# Substitutions in a nanobody against a Nitrososphaerota HEPN domain protein

The target was a HEPN domain-containing protein from Nitrososphaerota.

Target sequence: MSLSDLSKKRIIEQFRSEPQQVRDQMDLARAKLKSAKNILGINEWEEAHNAAYHAMQAAGRALMYDKGYRPMSADHHVAVILFVQAVHGNKFGPEVLKAFDNARKKRSESLYDAADTISPTQAKNLVTKAEFFVSKAAAILKL

Starting nanobody (the binder), numbered sequentially rather than by an antibody scheme: EVQLVESGGGLVQAGGSLRLSCVASGIPLSKDTVAWYRQPPGNERDWVATIWRSIKLYADSVKGRFTVSRDNAKNTLYLQMNSLEPEDTATYYCWDGDHEIWGQGTLVTVSS

Modelled complex:
């Protein structure tokens, strides 16, 4: 799905961002990533996974604001993922974006299923991919 | 001309090791997201490993057995493959995500 398709389907909309809004989202992404690593270090797998996911969401929003867009659809988390896929997908690779989307789905499943579990492997994998995602986003933004 | 050229493939017994190389010309790999993919006979191309700066990512099927690395002075990406299994038999491809370029592949055959 192209950037033009996302705009035509009203998943995203043009948005005149301030440079500080981009920096604020990257600062949030870095803070969440640091939290994810600390929480991972104390074997709190679900909490580390959740923090890593939010780090990726914040970095994704920074990339959106930098290009002059914001989420418009009811599901802002999906809008961020679709934007990154459309504009920067090749730079992150399909496996990192798949992990990002799977993490979103996992959180949705936990809202409807009391037997929600995140394995140590799942948590470690997402934290590592979040570190890549946040660091690559920072490089793209020159921040 | 921009090229990625893989080498180091061959026939190896199960439990053995190989090191694959991917030499880039015309572009520097140092700033790019670069990756190894593999295509088993008759199957789709599967992701194996990615490196960007010091960050390394691995498919679950190879984690602990394979190591991706890069030598920026030689503009070369490596894949060290240990504890090889017959299921690792594939053509291995180097990919640069920032320039969207594939190498031509190097065949690895793991015999039992």
């Amino acid at each position: 799905m192209s950037l033009s398709d996302l705009s035509k389907k009203r998943i995203i909309e043009q948005f005149r961002s301030e440079p500080q809004q981009v920096r604020d989202q990257m600062d949030l992404a870095r803070a969440k990533l640091k939290s994810a690593k600390n929480i991972l270090g104390i074997n709190e797998w679900e909490e580390a996974h959740n923090a890593a996911y939010h780090a990726m969401q914040a970095a994704g929003r920074a990339l959106m604001y930098d290009k002059g867009y914001r989420p418009m659809s009811a599901d802002h988390h999906v809008a961020v993922i679709l934007f990154v896929q459309a504009v920067h997908g090749n730079k992150f690779g399909p496996e990192v974006l798949k992990a990002f989307d799977n993490a979103r789905k996992k959180r949705s499943e936990s809202l409807y299923d009391a037997a929600d579990t995140i394995s140590p492997t799942q948590a470690k994998n997402l934290v590592t991919k979040a570190e890549f995602f946040v660091s690559k986003a920072a490089a793209i933004l020159k921040l | 001309e921009v090229q990625l050229v893989e080498s180091g493939g061959g026939l190896v017994q199960a439990g053995g090791s190989l090191r694959l190389s991917c030499v880039a010309s015309g572009i520097p790999l140092s700033k790019d997201t670069v990756a190894w993919y593999r295509q088993p006979p008759g199957n789709e191309r599967d992701w194996v490993a990615t490196i960007w700066r010091s960050i390394k990512l691995y498919a679950d099927s190879v984690k602990g057995r394979f190591t991706v690395s890069r030598d920026n002075a030689k503009n070369t990406l490596y894949l060290q493959m240990n504890s090889l299994e017959p299921e690792d038999t594939a053509t291995y491809y180097c990919w640069d995500g920032d320039h969207e370029i594939w190498g031509q592949g190097t065949l690895v055959t793991v015999s039992s």

Nothing here was measured experimentally; all structures and binding effects were computational predictions.

## 1. E100K

E100K likely made the binder tighter than the starting design. Position 100, in the binder's CDR3 loop, rested against target N90 as either glutamate or lysine, so no new contact explained the gain. The charge reversal may have suited the surroundings, which included the binder's own acidic D98. This mutant became the running best.

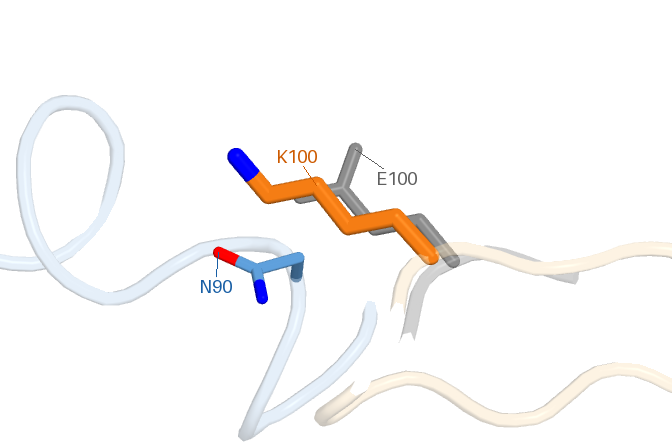
E100K beside target N90, with the old side chain in gray, the new one in orange and target residues in blue. Here and below, any dashes link polar atoms that lie close in one sampled model; the description keeps to bonds found in a majority of the models.

## 2. D98K+K100S

For the D98K+K100S mutant, predicted affinity declined sharply. In CDR3, D98 had formed a salt bridge with target K136. Lysine could not pair with another positive charge, and both K98 and S100 only grazed target N90. The broken bridge was a plausible cause, although the two substitutions could not be separated here. Neither was kept.

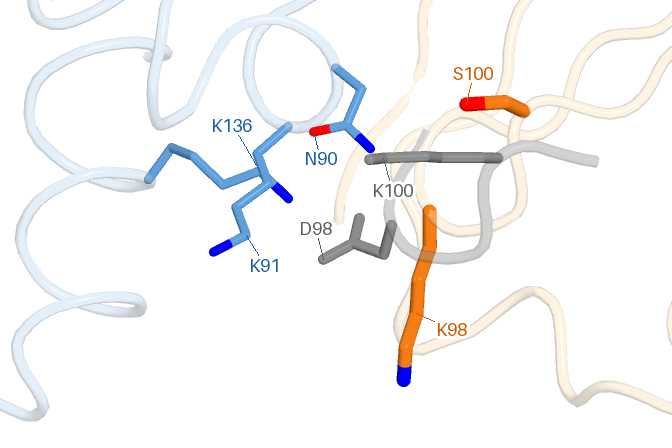
D98K+K100S with target N90, K91 and K136.

## 3. T33S+R53Q

T33S+R53Q pushed predicted binding upward. In CDR1, serine did everything threonine had done: it hydrogen-bonded to target K136 and the backbone of target K91, and lay against target F132. In CDR2, R53 had merely brushed target A139, whereas the shorter, neutral Q53 hydrogen-bonded to target S135. The binder's W52 also gained a hydrogen bond to S135.

Those new bonds may have accounted for the improvement, but neither substitution was tested alone. Both joined E100K in the running best.

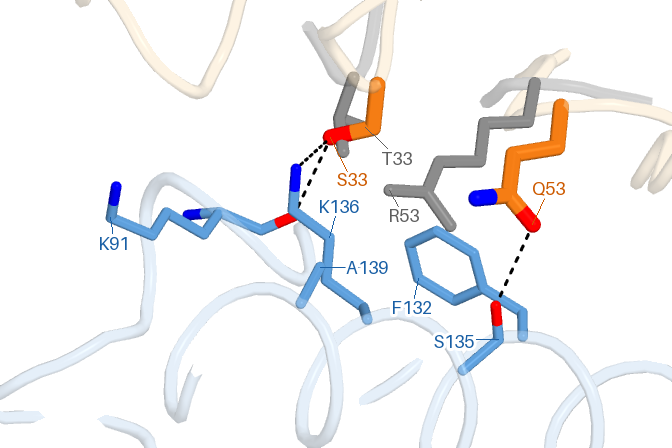
T33S+R53Q with target K91, F132, S135, K136 and A139.

## 4. G97L

G97L likely left the binder neither tighter nor looser than the running best. This CDR3 position hydrogen-bonded to target N90 through its backbone, a bond that leucine preserved. The new side chain added packing against target F92, but binder S33 lost its bond to the target K91 backbone. Gain and loss may have cancelled, and glycine stayed.

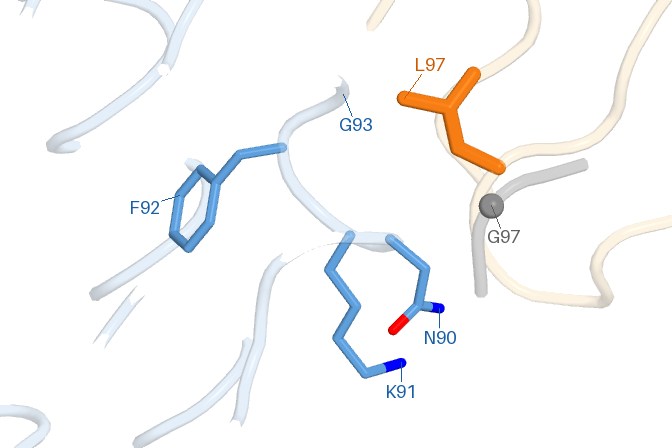
G97L with target N90, K91, F92 and G93.

## 5. I55L

For the I55L mutant, predicted affinity fell steeply. I55, in CDR2, had nestled against target E131 and F132. With leucine, the complex could not be modelled reliably, so there were no new contacts to compare. The two side chains are equally large and similarly hydrophobic, but isoleucine branches closer to the backbone, and that shape may have mattered for the fit or for the loop's conformation. I55 was retained.

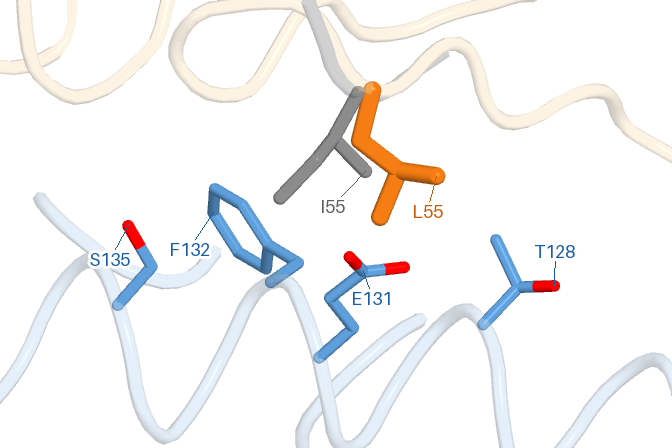
I55L laid onto the earlier design's pose, with target T128, E131, F132 and S135.

## 6. S33T+K100E

S33T+K100E drove predicted binding far downward. The pair restored two starting residues while leaving Q53 in place. T33 kept the same contacts with target K91, F132 and K136, and E100 even added a hydrogen bond to its packing on target N90.

The contacts therefore did not explain the drop. An unfavorable negative charge at position 100 would agree with mutant 1, but threonine could also have contributed. The running best was unchanged.

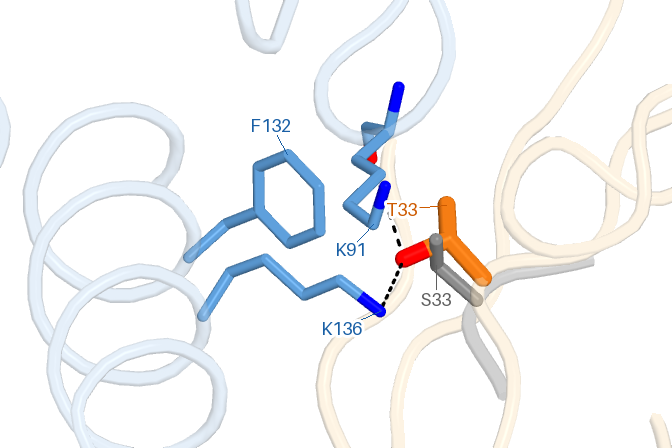
The S33T substitution with target K91, F132 and K136.

## 7. K56E+L57I

K56E+L57I likely made the binder looser than the running best. Both positions lay in CDR2, where residue 56 only skimmed target T128 with either charge. L57 had spanned target T128, K129 and F132, while isoleucine reached only the last two. Less complete packing along this helix could have caused the decline, though the charge reversal could not be excluded. The pair was dropped.

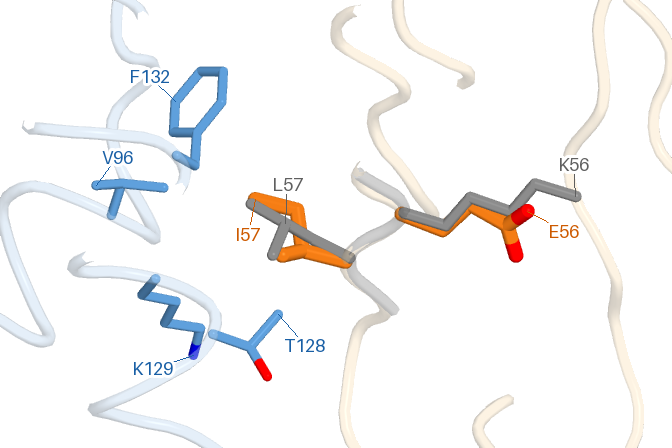
K56E+L57I with target V96, T128, K129 and F132.

## 8. I55T+K56H

For the I55T+K56H mutant, predicted affinity dropped a long way. The binder settled into a different pose, in which T55 had left target E131 and F132 and made only glancing contact with target L40 and K124. H56 hydrogen-bonded to K124 through its backbone.

Threonine branches like isoleucine but is smaller and polar. Together with mutant 5, this suggested that position 55 needed both shape and hydrophobic bulk, although histidine's share was unknown. Neither substitution was carried forward.

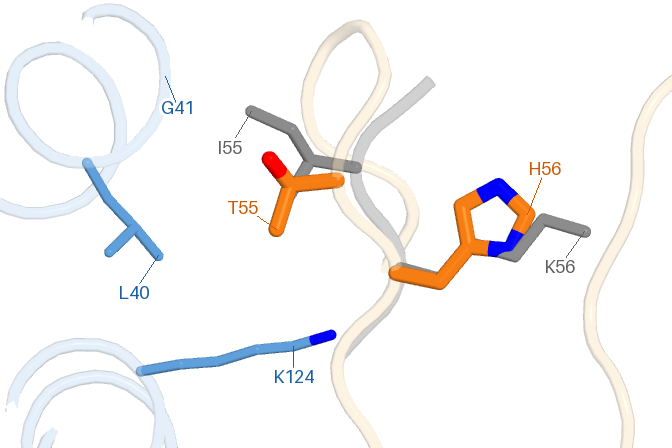
I55T+K56H, with the old binder laid onto the new pose near target L40, G41 and K124.

## 9. G97Y

G97Y pushed predicted binding downward. Tyrosine lay against target K91 and G93, but the backbone hydrogen bond from position 97 to target N90 disappeared, as did the bond from binder S33 to the K91 backbone. Leucine had cost only the second of these. The bulkier ring may have displaced the loop by more than its extra packing could repay, so glycine remained.

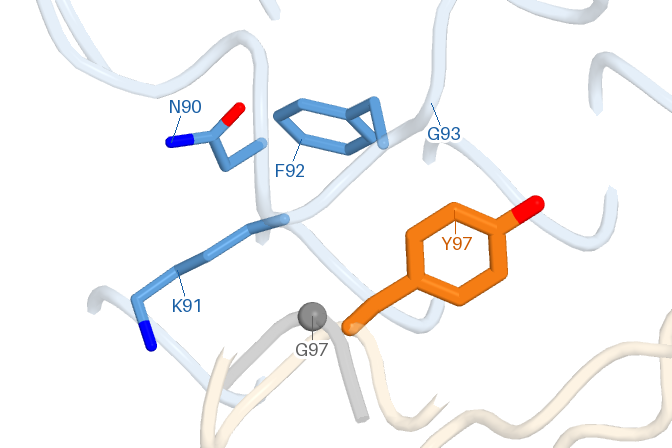
G97Y with target N90, K91, F92 and G93.

## 10. D98A

D98A likely made the binder much looser than the running best. Alanine removed the carboxylate that had paired with target K136 and found no lasting target contact of its own. Unlike mutant 2, this single substitution introduced no positive charge, suggesting that losing the aspartate and its salt bridge was costly even without repulsion. D98 was kept.

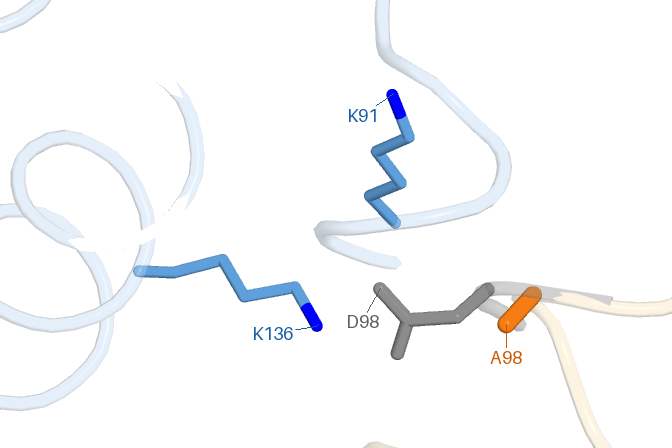
D98A with target K91 and K136.

## 11. S33Q+W52Y

For the S33Q+W52Y mutant, predicted affinity declined heavily. The longer Q33 still hydrogen-bonded to target K136 but lost target K91 and F132. In CDR2, W52 had covered target F132, S135, K136 and A139; tyrosine missed A139 and hydrogen-bonded to the S135 backbone.

The disruption spread, as binder Q53 lost its bond to S135 and binder G97 and K100 both let go of target N90. This suggested a poorer fit across the interface, attributable to neither substitution alone. Both were discarded.

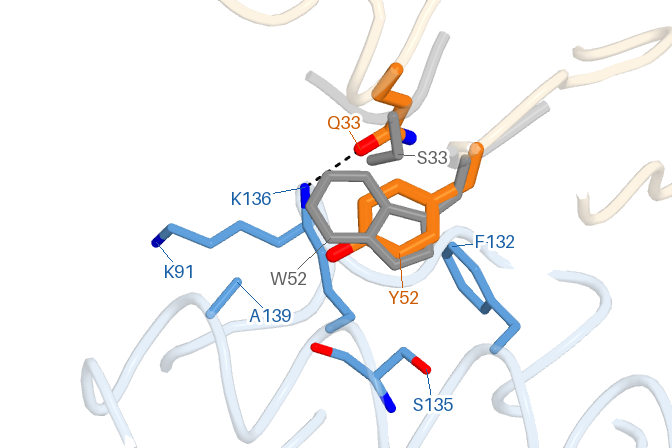
S33Q+W52Y with target K91, F132, S135, K136 and A139.

## 12. W52F+Q53E

W52F+Q53E moved predicted binding essentially nowhere. Phenylalanine still covered target F132, S135 and K136, but it missed A139 and had no side-chain group for hydrogen bonding. E53 kept only a faint contact with S135. Meanwhile, binder S33 gained packing against K136, and binder T50 against F132.

That extra packing may have compensated. Evidently the two bonds to S135 were dispensable in this combination, but the running best kept W52 and Q53.

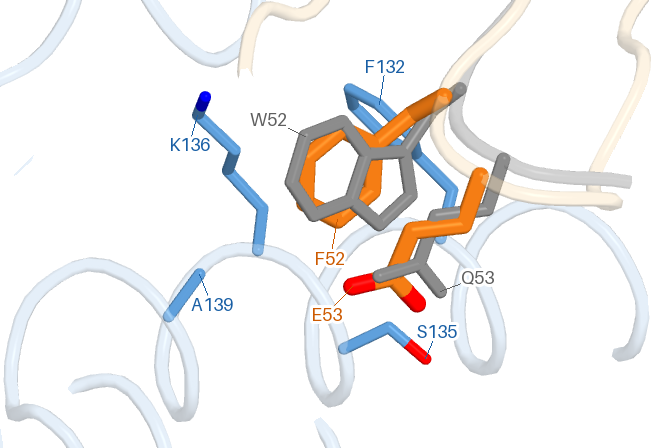
W52F+Q53E with target F132, S135, K136 and A139.

## 13. W52H

W52H likely made the binder looser than the running best. Histidine retained a hydrogen bond to target S135 and packing on F132, S135 and K136. It lost target A139, and binder S33 lost its bond to the target K91 backbone.

Each of those losses had been tolerated in another mutant. Since phenylalanine had held up in mutant 12, a reasonable inference was that this site valued a broad hydrophobic face over the hydrogen bonding of a small polar ring. Tryptophan stayed.

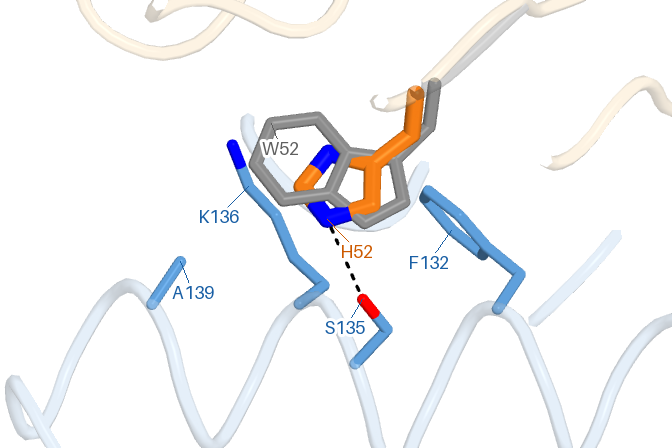
W52H with target F132, S135, K136 and A139.

## 14. D98Q

For the D98Q mutant, predicted affinity fell drastically. No dependable pose emerged, so glutamine's contacts were unknown. An amide can hydrogen-bond to lysine but cannot reproduce the salt bridge with target K136. Alongside the alanine and lysine mutants, this pointed to a need for negative charge at position 98, though glutamine's extra length might also have mattered. Aspartate was retained.

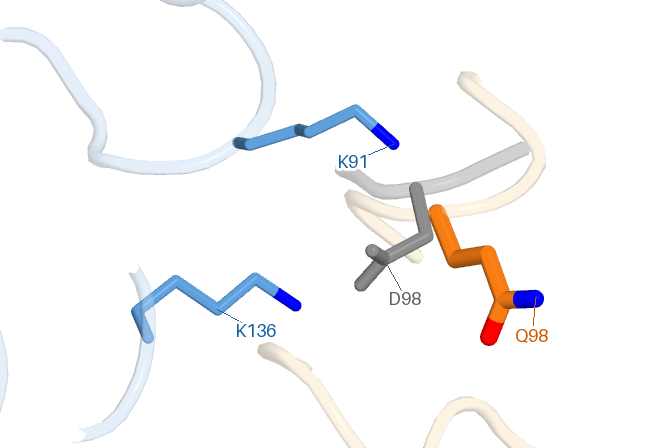
D98Q laid onto the earlier design's pose, with target K91 and K136.

## 15. S33W

S33W sent predicted binding a long way down. Tryptophan hydrogen-bonded to the backbones of target N90 and K91 and pressed against target K91, F92, G93 and F132. However, the pose shifted, and three hydrogen bonds vanished: binder position 33 to target K136, binder W52 to target S135, and binder G97 to target N90. The ring was probably too large for this spot, gaining local contacts at its neighbors' expense. Serine was kept.

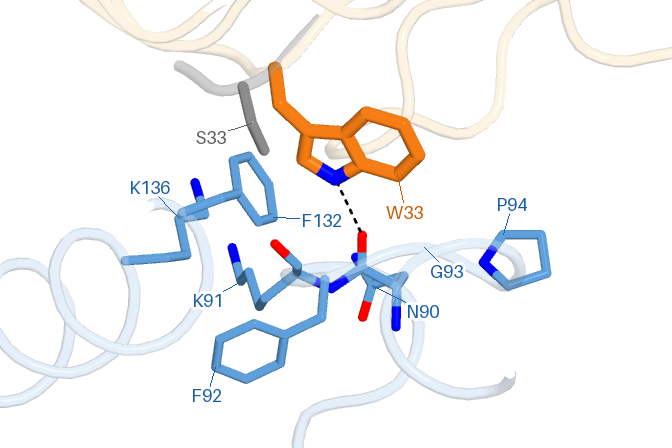
S33W with target N90, K91, F92, G93, P94, F132 and K136.

## 16. K100S

K100S likely left the binder about as tight as the running best. Serine replaced lysine's packing on target N90 with a hydrogen bond. Binder W95 gained packing on N90, while binder G97 lost its backbone bond to it.

This result pointed to D98K as the main problem in mutant 2. It also suggested that E100K had helped more by removing a negative charge than by adding a positive one. K100 stayed.

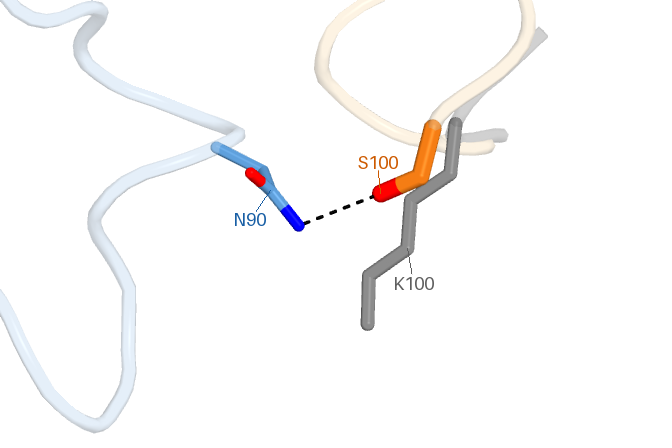
K100S beside target N90.

## What the predictions favored against this target

The best design overall was mutant 3, carrying T33S+R53Q+E100K. It was predicted to bind far better than the starting design, with a confidently modelled interface.

Final sequence: EVQLVESGGGLVQAGGSLRLSCVASGIPLSKDSVAWYRQPPGNERDWVATIWQSIKLYADSVKGRFTVSRDNAKNTLYLQMNSLEPEDTATYYCWDGDHKIWGQGTLVTVSS

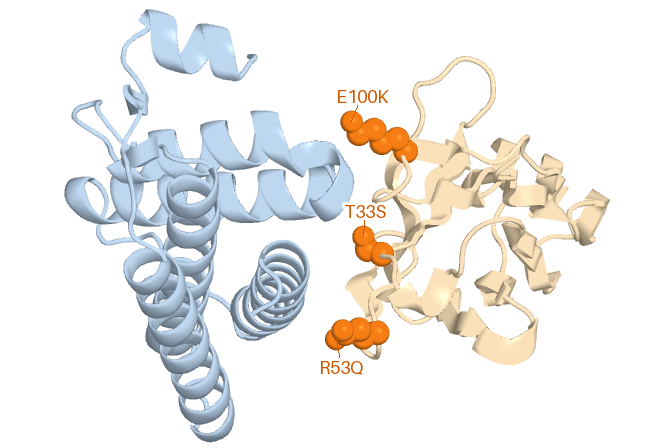
The whole final complex, with the target in pale blue, the binder in pale orange and the side chains that differ from the start as orange spheres.

The predictions favored hydrophobic CDR2 side chains along the target helix bearing F132. That meant isoleucine at binder position 55, a broad aromatic at 52 (tryptophan, or phenylalanine when paired with E53) and probably leucine at 57. Even the modest change from isoleucine to leucine at 55 was strongly disfavored, and histidine was a poorer choice at 52.

Target K136 called for aspartate at binder position 98, where every replacement tried fared much worse. A small hydroxyl side chain at 33 bridged target K136 and K91, and glutamine at 53 offered a useful-looking but replaceable bond to target S135. Near target N90, the predictions accepted glycine or leucine at binder position 97 and lysine or serine at 100. The framework contacts, binder W47 with target E95 and binder K63 with target N125, went untested.

Above all, the predictions favored keeping the salt bridge and the CDR2 packing intact, while avoiding glutamate at 100 and large rings at 33 or 97, whose added contacts came at the cost of existing hydrogen bonds.